# Mutations in a minibinder designed against VirK

The target was the VirK protein from Chromatiaceae, possibly a single domain of it.

Target sequence: MKNATLKNKWVIASMVAALGYSVNGAAHDQVGALGNEASATDHYLIICSTEAGEASDVLEVRVFDATEAQGGGKISAVVQRETVVRTASDPFRVDKDFNHDKNFGPLTSVSGGNGAYNVMVHKLKTSPKSYLLEYHCKTNSGIHTGTSLTVLQDQ

Starting binder sequence: QNDSDIIYIKVNENLSVLQSKDIDGEKFVFFIVRNPETGKLKVSVVALADIGKSVKDMSDEEIKELAKKVIAQ

Predicted starting complex, target first:
């Protein structure tokens, strides 16, 4: 009897993902704020890496506007990969649902594999903003991969 | 949204610009400036309406001059 049959089944792969690889690095949330200046921008470096033998295919991001007061315009997140990047992303939309049920803006994926991604969270209007940035490095099949974040600028 | 709406220009080792738009179609430009003495990056955003033209229509010298004004803010 060959073990390969059980190892290759989709159900077995799902159980392995549920046991820890996704949980250990799956949900990455970055709480942030933008000061009053219209030009205020937070800058993050996100590194996607191989974890448990799974190389990254994409970085997924979305942003939630956590500002209590309505107004002041939208919050956006821009994702950039390398100097000749064709990003698949638009700026993330401001989500103005203040009931705190995590009504994020649309999910955006950037296909860049393992490596460094620049993420800029910004607005274009005066008024302080608070936000939650959610980010995940993943395979194309949805398996979470090595994901880390460094704050380069906090404004 | 597709990559043709994103314009990235590396002017030199210490200056890049990234033009993009949000989901409502409002356009903006990031100025990404590296301090050559420390290597530290500074990023500032400007609404494209305040610049008045796309970065693809700017010379490197125009971008450099605008970056000085934006970063000094």
């Amino acid at each position: 009897m060959k073990n390969a049959t059980l190892k290759n089944k989709w159900v077995i792969a799902s159980m392995v993902a549920a046991l820890g690889y996704s949980v250990n690095g799956a949900a990455h949330d970055q709480v942030g704020a933008l000061g009053n200046e219209a030009s205020a921008t937070d800058h993050y470096l996100i590194i996607c890496s191989t974890e448990a033998g799974e190389a990254s295919d994409v970085l997924e991001v979305r942003v939630f506007d956590a500002t209590e007061a309505q107004g002041g315009g939208k919050i956006s997140a821009v994702v950039q990969r390398e100097t000749v990047v064709r990003t698949a992303s638009d700026p993330f939309r401001v989500d103005k649902d203040f009931n705190h049920d995590k009504n994020f803006g649309p999910l955006t994926s950037v296909s860049g594999g393992n490596g460094a991604y620049n993420v800029m969270v910004h607005k274009l209007k005066t008024s302080p903003k608070s936000y939650l940035l959610e980010y995940h490095c993943k395979t194309n099949s949805g398996i979470h991969t090595g994901t880390s974040l460094t704050v380069l600028q906090d404004q | 949204q597709n990559d043709s709406d994103i314009i990235y220009i590396k002017v030199n080792e210490n200056l890049s610009v990234l033009q993009s738009k949000d989901i409502d179609g409002e356009k903006f430009v990031f100025f990404i400036v590296r301090n050559p003495e420390t290597g530290k990056l500074k990023v500032s955003v400007v609404a494209l309406a305040d610049i008045g033209k796309s970065v693809k229509d700017m010379s490197d010298e125009e971008i450099k001059e605008l970056a000085k004004k934006v970063i000094a803010q």

Nothing here was measured: all structures and effects on binding are computed predictions.

1. The first round changed binder leucine 41 to isoleucine and alanine 47 to glycine. In strand 4, Leu41 had grazed target His43, Leu152 and Gln153, and Ala47 target Leu124. Predicted binding was essentially unmoved, and the starting design remained the running best. The pose shifted, but both new residues stayed marginal to the interface, which may explain the tolerance.

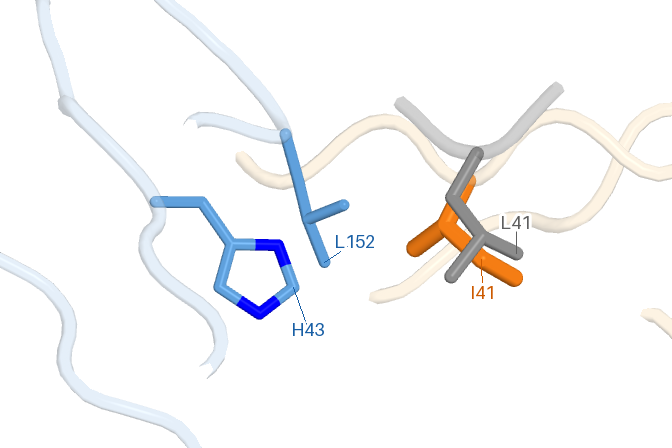
Leucine 41 to isoleucine beside target His43 and Leu152, with the old side chain gray, the new one orange and target residues blue. These views use one predicted model apiece and draw its polar contacts as dashes; the discussion ignores those that don't recur across predictions.

2. Isoleucine 6 was changed to phenylalanine and leucine 18 to threonine. Ile6, in a loop, had no stable contact, while Leu18 in strand 2 lay against target Gln80. The variant was predicted to associate far less readily than the running best. Phe6 reached target Val78, but the smaller, polar Thr18 only brushed Gln80, and the salt bridges from binder Asp22 and Glu26 to target Lys74 broke. Either mutation could have been responsible.

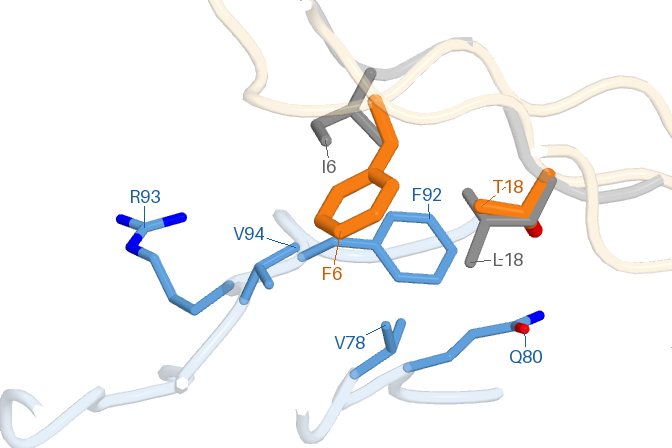
Isoleucine 6 to phenylalanine and leucine 18 to threonine near target Val78 and Gln80, with the old binder overlaid on the new pose.

3. Serine 20 was changed to phenylalanine and phenylalanine 28 to serine. Ser20 had no lasting contact, whereas Phe28 in strand 3 packed against target Val78, His122 and Leu124. The mutant was expected to bind less avidly. Phe20 took over Val78 and His122, but Ser28 hardly reached Leu124. A ring supplied from the neighboring strand apparently could not replace the original.

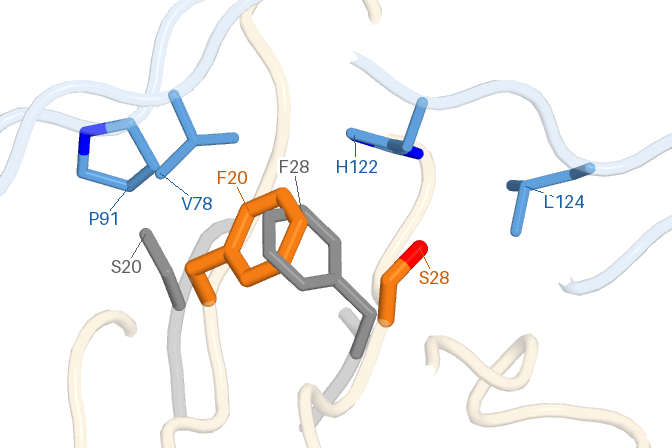
Serine 20 to phenylalanine and phenylalanine 28 to serine, with target Val78, His122 and Leu124.

4. Glutamine 1 was changed to methionine and tyrosine 8 to phenylalanine. Gln1 had skimmed target Asp90, and Tyr8 in strand 1 rested on target Thr83. The predictions pointed to little change in affinity, and the pair was not kept. Met1 made no stable contact and Phe8 moved onto target Val85, suggesting that the tyrosine hydroxyl was dispensable.

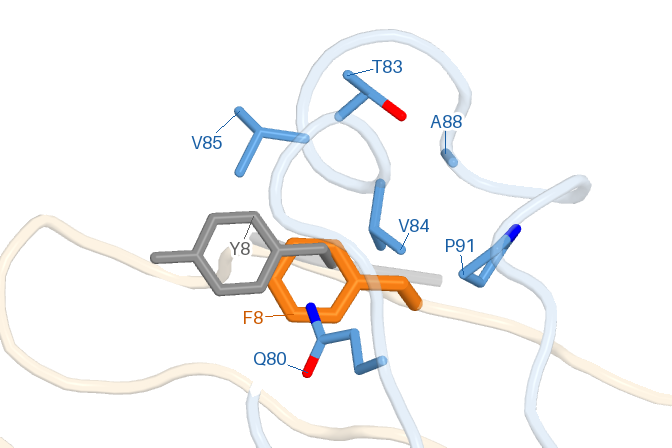
Tyrosine 8 to phenylalanine near target Gln80, Thr83 and Val85.

5. Phenylalanine 28, which covered target Val78, His122 and Leu124, was changed to isoleucine. This was estimated to diminish binding greatly. Ile28 kept His122 and Leu124 but lost Val78, and binder Asp22 and Glu26 separated from target Lys74. Hydrophobicity alone seemed insufficient, as the patch probably needed the reach of a flat ring.

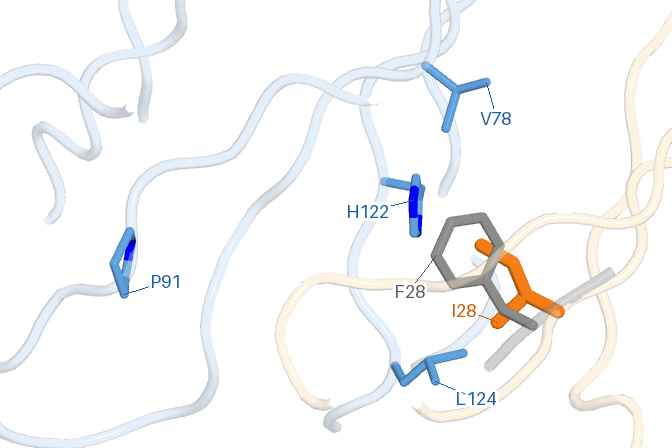
Phenylalanine 28 to isoleucine against target Val78, His122 and Leu124.

6. Aspartate 3 was changed to proline and aspartate 22 to tryptophan. Asp3 had lightly touched target Thr87 and Ala88, and Asp22 in strand 2 formed a salt bridge with target Lys74. The pair was computed to be affinity-reducing. Pro3 made no steady contact, while Trp22 spread over target Lys74 to Ser76 and His122 to Leu124. That added surface may not have repaid the loss of the Asp22 and Glu26 salt bridges and of packing on target Thr41.

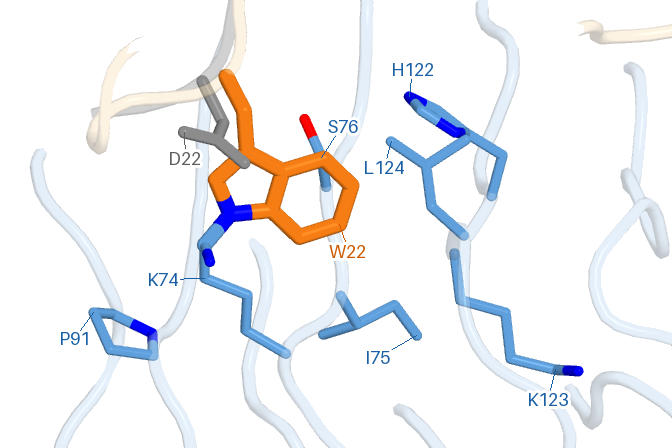
Aspartate 22 to tryptophan among target Lys74, Ser76, His122 and Leu124.

7. Valine 45 and alanine 47 were both changed to glycine. Val45 in strand 4 had packed against target Ser39, His122 and Leu124, while Ala47 just reached Leu124. Predicted binding fell sharply. Gly45 only grazed target Ala38, Ser39 and Thr41. Since Gly47 had been tolerated in round 1, the likelier cause was position 45, where glycine removed packing and may have loosened the strand.

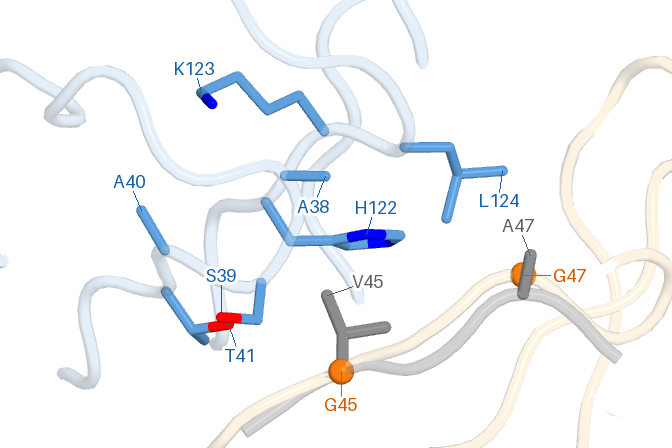
Valine 45 and alanine 47 to glycine, facing target Ser39, His122 and Leu124.

8. Tyrosine 8, which lay on target Thr83, was changed to asparagine. The variant was modelled as associating less readily. Asn8 hydrogen-bonded to target Gln80 and the Glu82 backbone, but binder Asp22 and Glu26 lost target Lys74 as the pose shifted. Taken with round 4, this suggested that a ring served better here than new polar bonds.

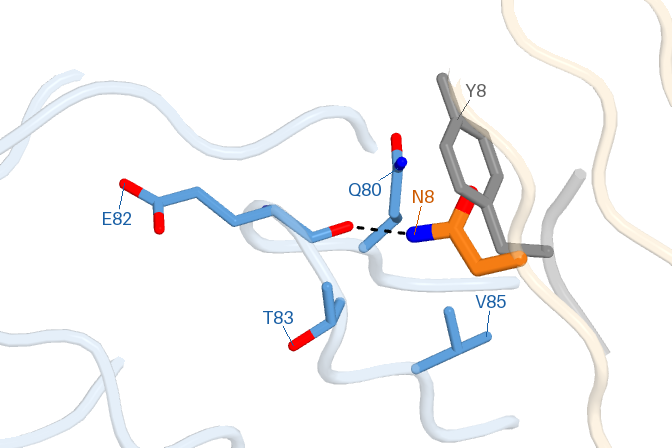
Tyrosine 8 to asparagine beside target Gln80, Glu82 and Thr83.

9. Glutamate 26 in strand 3 was changed to leucine. It had paired with target Lys74 and leaned on target Leu124. The mutant was expected to hold the target less tightly. Leu26 made only glancing contacts, and binder Asp22 also let go of Lys74. An acid probably suited this lysine-bearing edge better than a nonpolar group.

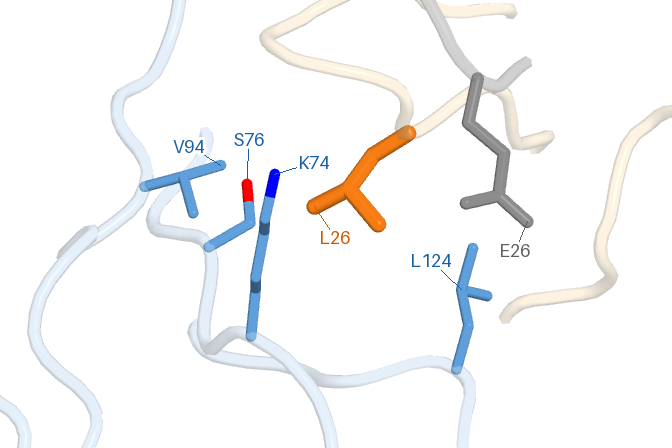
Glutamate 26 to leucine near target Lys74, Ser76 and Leu124.

10. Glutamine 1 was changed to glutamate and leucine 41 to serine. Gln1 had been in slight contact with target Asp90, and Leu41 with target His43, Leu152 and Gln153. The predictions flagged a large loss of affinity. No reliable pose emerged, so contacts could not explain the result. Serine may have removed hydrophobic support that isoleucine had preserved, but neither mutation was tested alone.

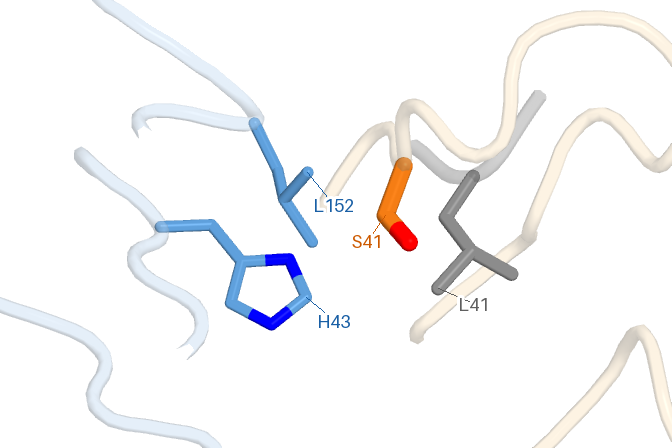
Leucine 41 to serine, with target His43 and Leu152.

11. Valine 43 in strand 4 was changed to lysine. It had packed against target Thr41 and His43, with a backbone hydrogen bond to target Gln153. Binding was estimated to be much diminished. Lys43 kept the backbone bond, hydrogen-bonded to His43 and met target Met120, but left Thr41. Enclosing a charge without an acidic partner was probably costly.

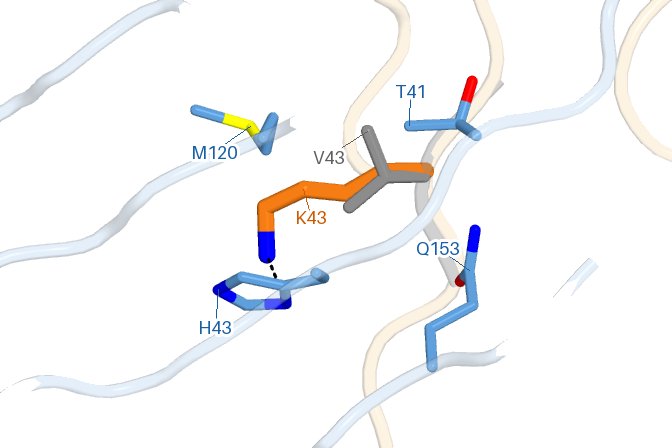
Valine 43 to lysine among target Thr41, His43, Met120 and Gln153.

12. Lysine 21, a strand 2 residue with no stable target contact, was changed to glutamate. The mutation was computed to be strongly affinity-reducing. Glu21 made no stable contact either, yet binder Asp22 and Glu26 lost target Lys74. The effect appeared indirect, perhaps because another negative charge disturbed the binder's acidic turn.

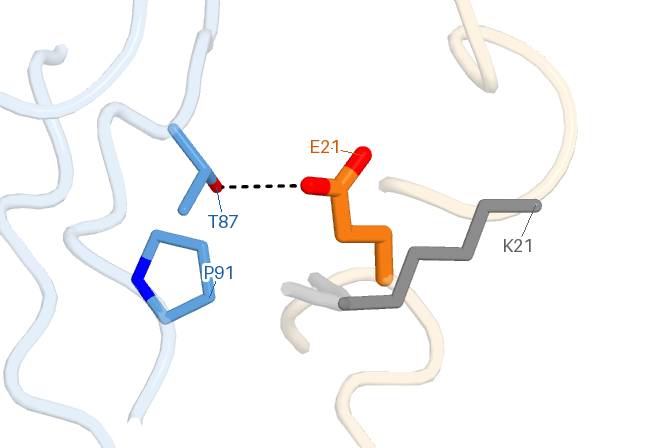
Lysine 21 to glutamate, with target Thr87 and Pro91.

13. Leucine 41 was changed to phenylalanine and lysine 42 to glutamate. Both had brushed target Gln153, with Leu41 also near target His43 and Leu152, and Lys42 near target Gln155. The pair pushed predicted binding steeply downward. Without a dependable pose, the effects of added bulk and reversed charge could not be explained or separated.

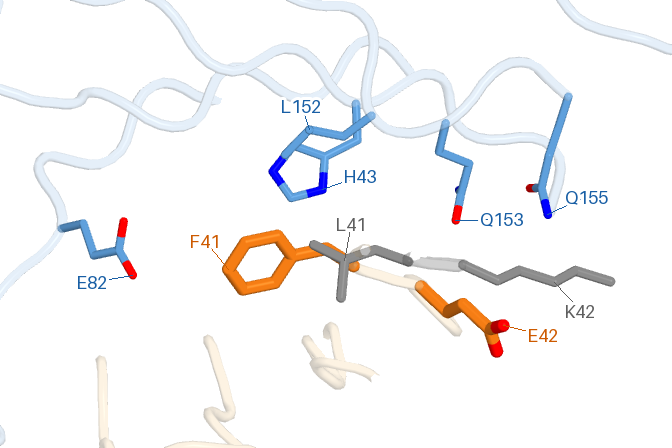
Leucine 41 to phenylalanine and lysine 42 to glutamate near target His43, Leu152, Gln153 and Gln155.

14. Isoleucine 23, in the loop between strands 2 and 3, was changed to proline. It had made only faint contact with target Pro106. The variant was predicted to associate more readily and became the running best. Pro23 settled on target Thr87, and binder Val45 gained a backbone hydrogen bond to target Ser39. Proline may have stiffened the turn in a favorable shape.

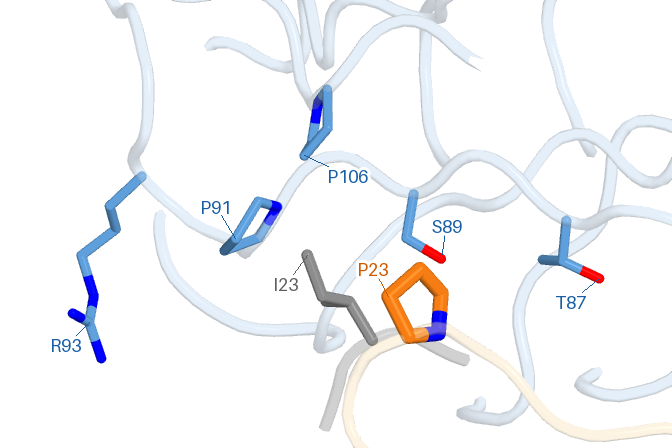
Isoleucine 23 to proline near target Thr87, Ser89 and Pro106.

15. On the Pro23 design, glutamate 26 was changed to proline and phenylalanine 28 to methionine. Glu26 had engaged target Lys74 and Leu124, and Phe28 target Val78, His122 and Leu124. The mutant was expected to bind far less avidly than the running best. No trustworthy pose was obtained. Both positions had resisted substitution earlier, and proline may also have disrupted strand 3.

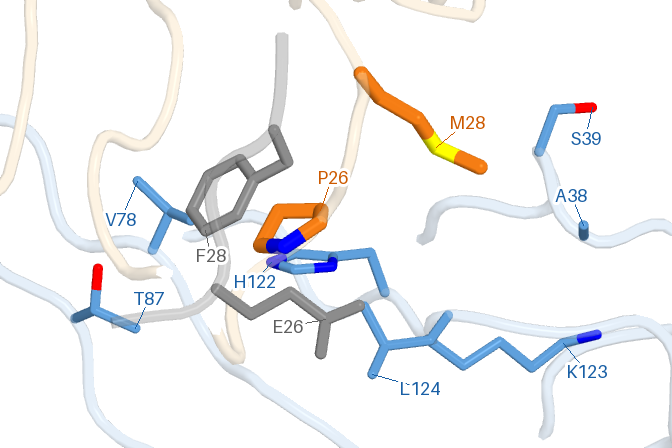
Glutamate 26 to proline and phenylalanine 28 to methionine, with target Val78, His122 and Leu124.

16. Leucine 18 and valine 45 were both changed to isoleucine. In the running best, Leu18 touched target Val85, and Val45 packed against target Ser39, His122 and Leu124. The predictions indicated an affinity gain, and both mutations were carried forward. Ile18 spanned target Val78, Gln80 and Val85, while Ile45 retained the valine's packing partners. Fuller nonpolar packing from one or both may have outweighed the loss of the Asp22 and Glu26 salt bridges to target Lys74.

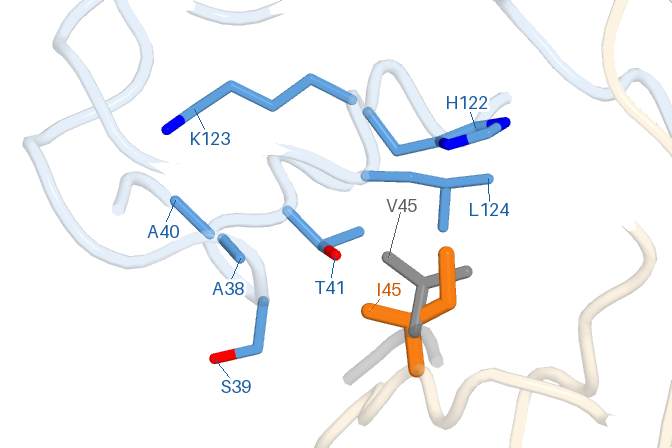
Valine 45 to isoleucine against target Ser39, His122 and Leu124.

17. Isoleucine 6 was changed to asparagine and phenylalanine 30 to leucine. Ile6 now rested on target Val85, and Phe30 in strand 3 on target Thr41, Val78, Met120 and His122. The pair was estimated to boost binding and was kept. Asn6 stayed on Val85, and Leu30 retained only Val78 and Met120. Binder Asn2 gained hydrogen bonds to the target backbone at Thr83 and Val85. Better seating of the N-terminal loop may have helped, although neither mutation could be credited alone.

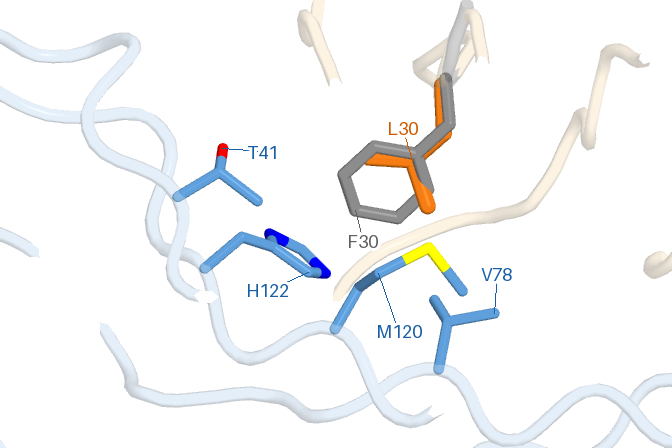
Phenylalanine 30 to leucine among target Thr41, Val78, Met120 and His122.

The best design overall came from round 17 and carried Asn6, Ile18, Pro23, Leu30 and Ile45. It was predicted to bind far better than the starting design, through a confidently modelled interface.

Final binder sequence: QNDSDNIYIKVNENLSVIQSKDPDGEKFVLFIVRNPETGKLKVSIVALADIGKSVKDMSDEEIKELAKKVIAQ

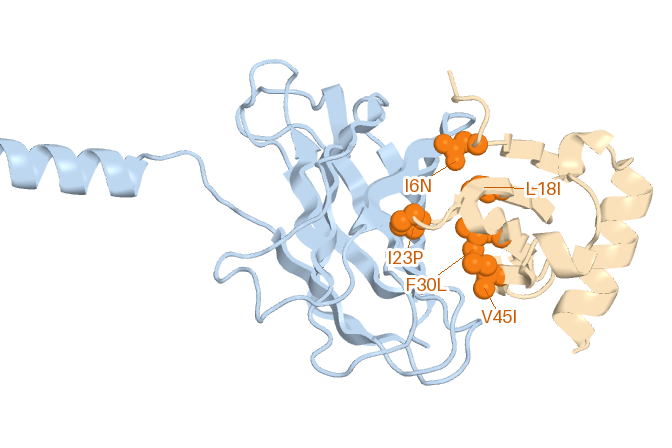
The whole final complex, with the target pale blue, the binder pale orange and side chains differing from the start as orange spheres.

Overall, the predictions favored nonpolar strand residues laid across target Val78, Met120, His122 and Leu124. On the binder, this meant an aromatic ring at 28, isoleucine at 18 and 45, leucine at 30 (introduced with Asn6) and valine at 43, whose backbone bonded to target Gln153. Around this center, they favored a ring at 8, a medium aliphatic side chain at 41, proline at 23 and polar N-terminal contacts with target Thr83 to Arg86. Acids suited the target's lysines, although the pairings varied: binder Asp24 finally met Lys74, and Glu26 met Lys125.

The predictions disfavored shrinking binder positions 28 or 45, placing lysine at 43, removing the acid at 26 and reversing the charge at 21. Extra contacts from a bulky or polar side chain were no assurance of a predicted gain.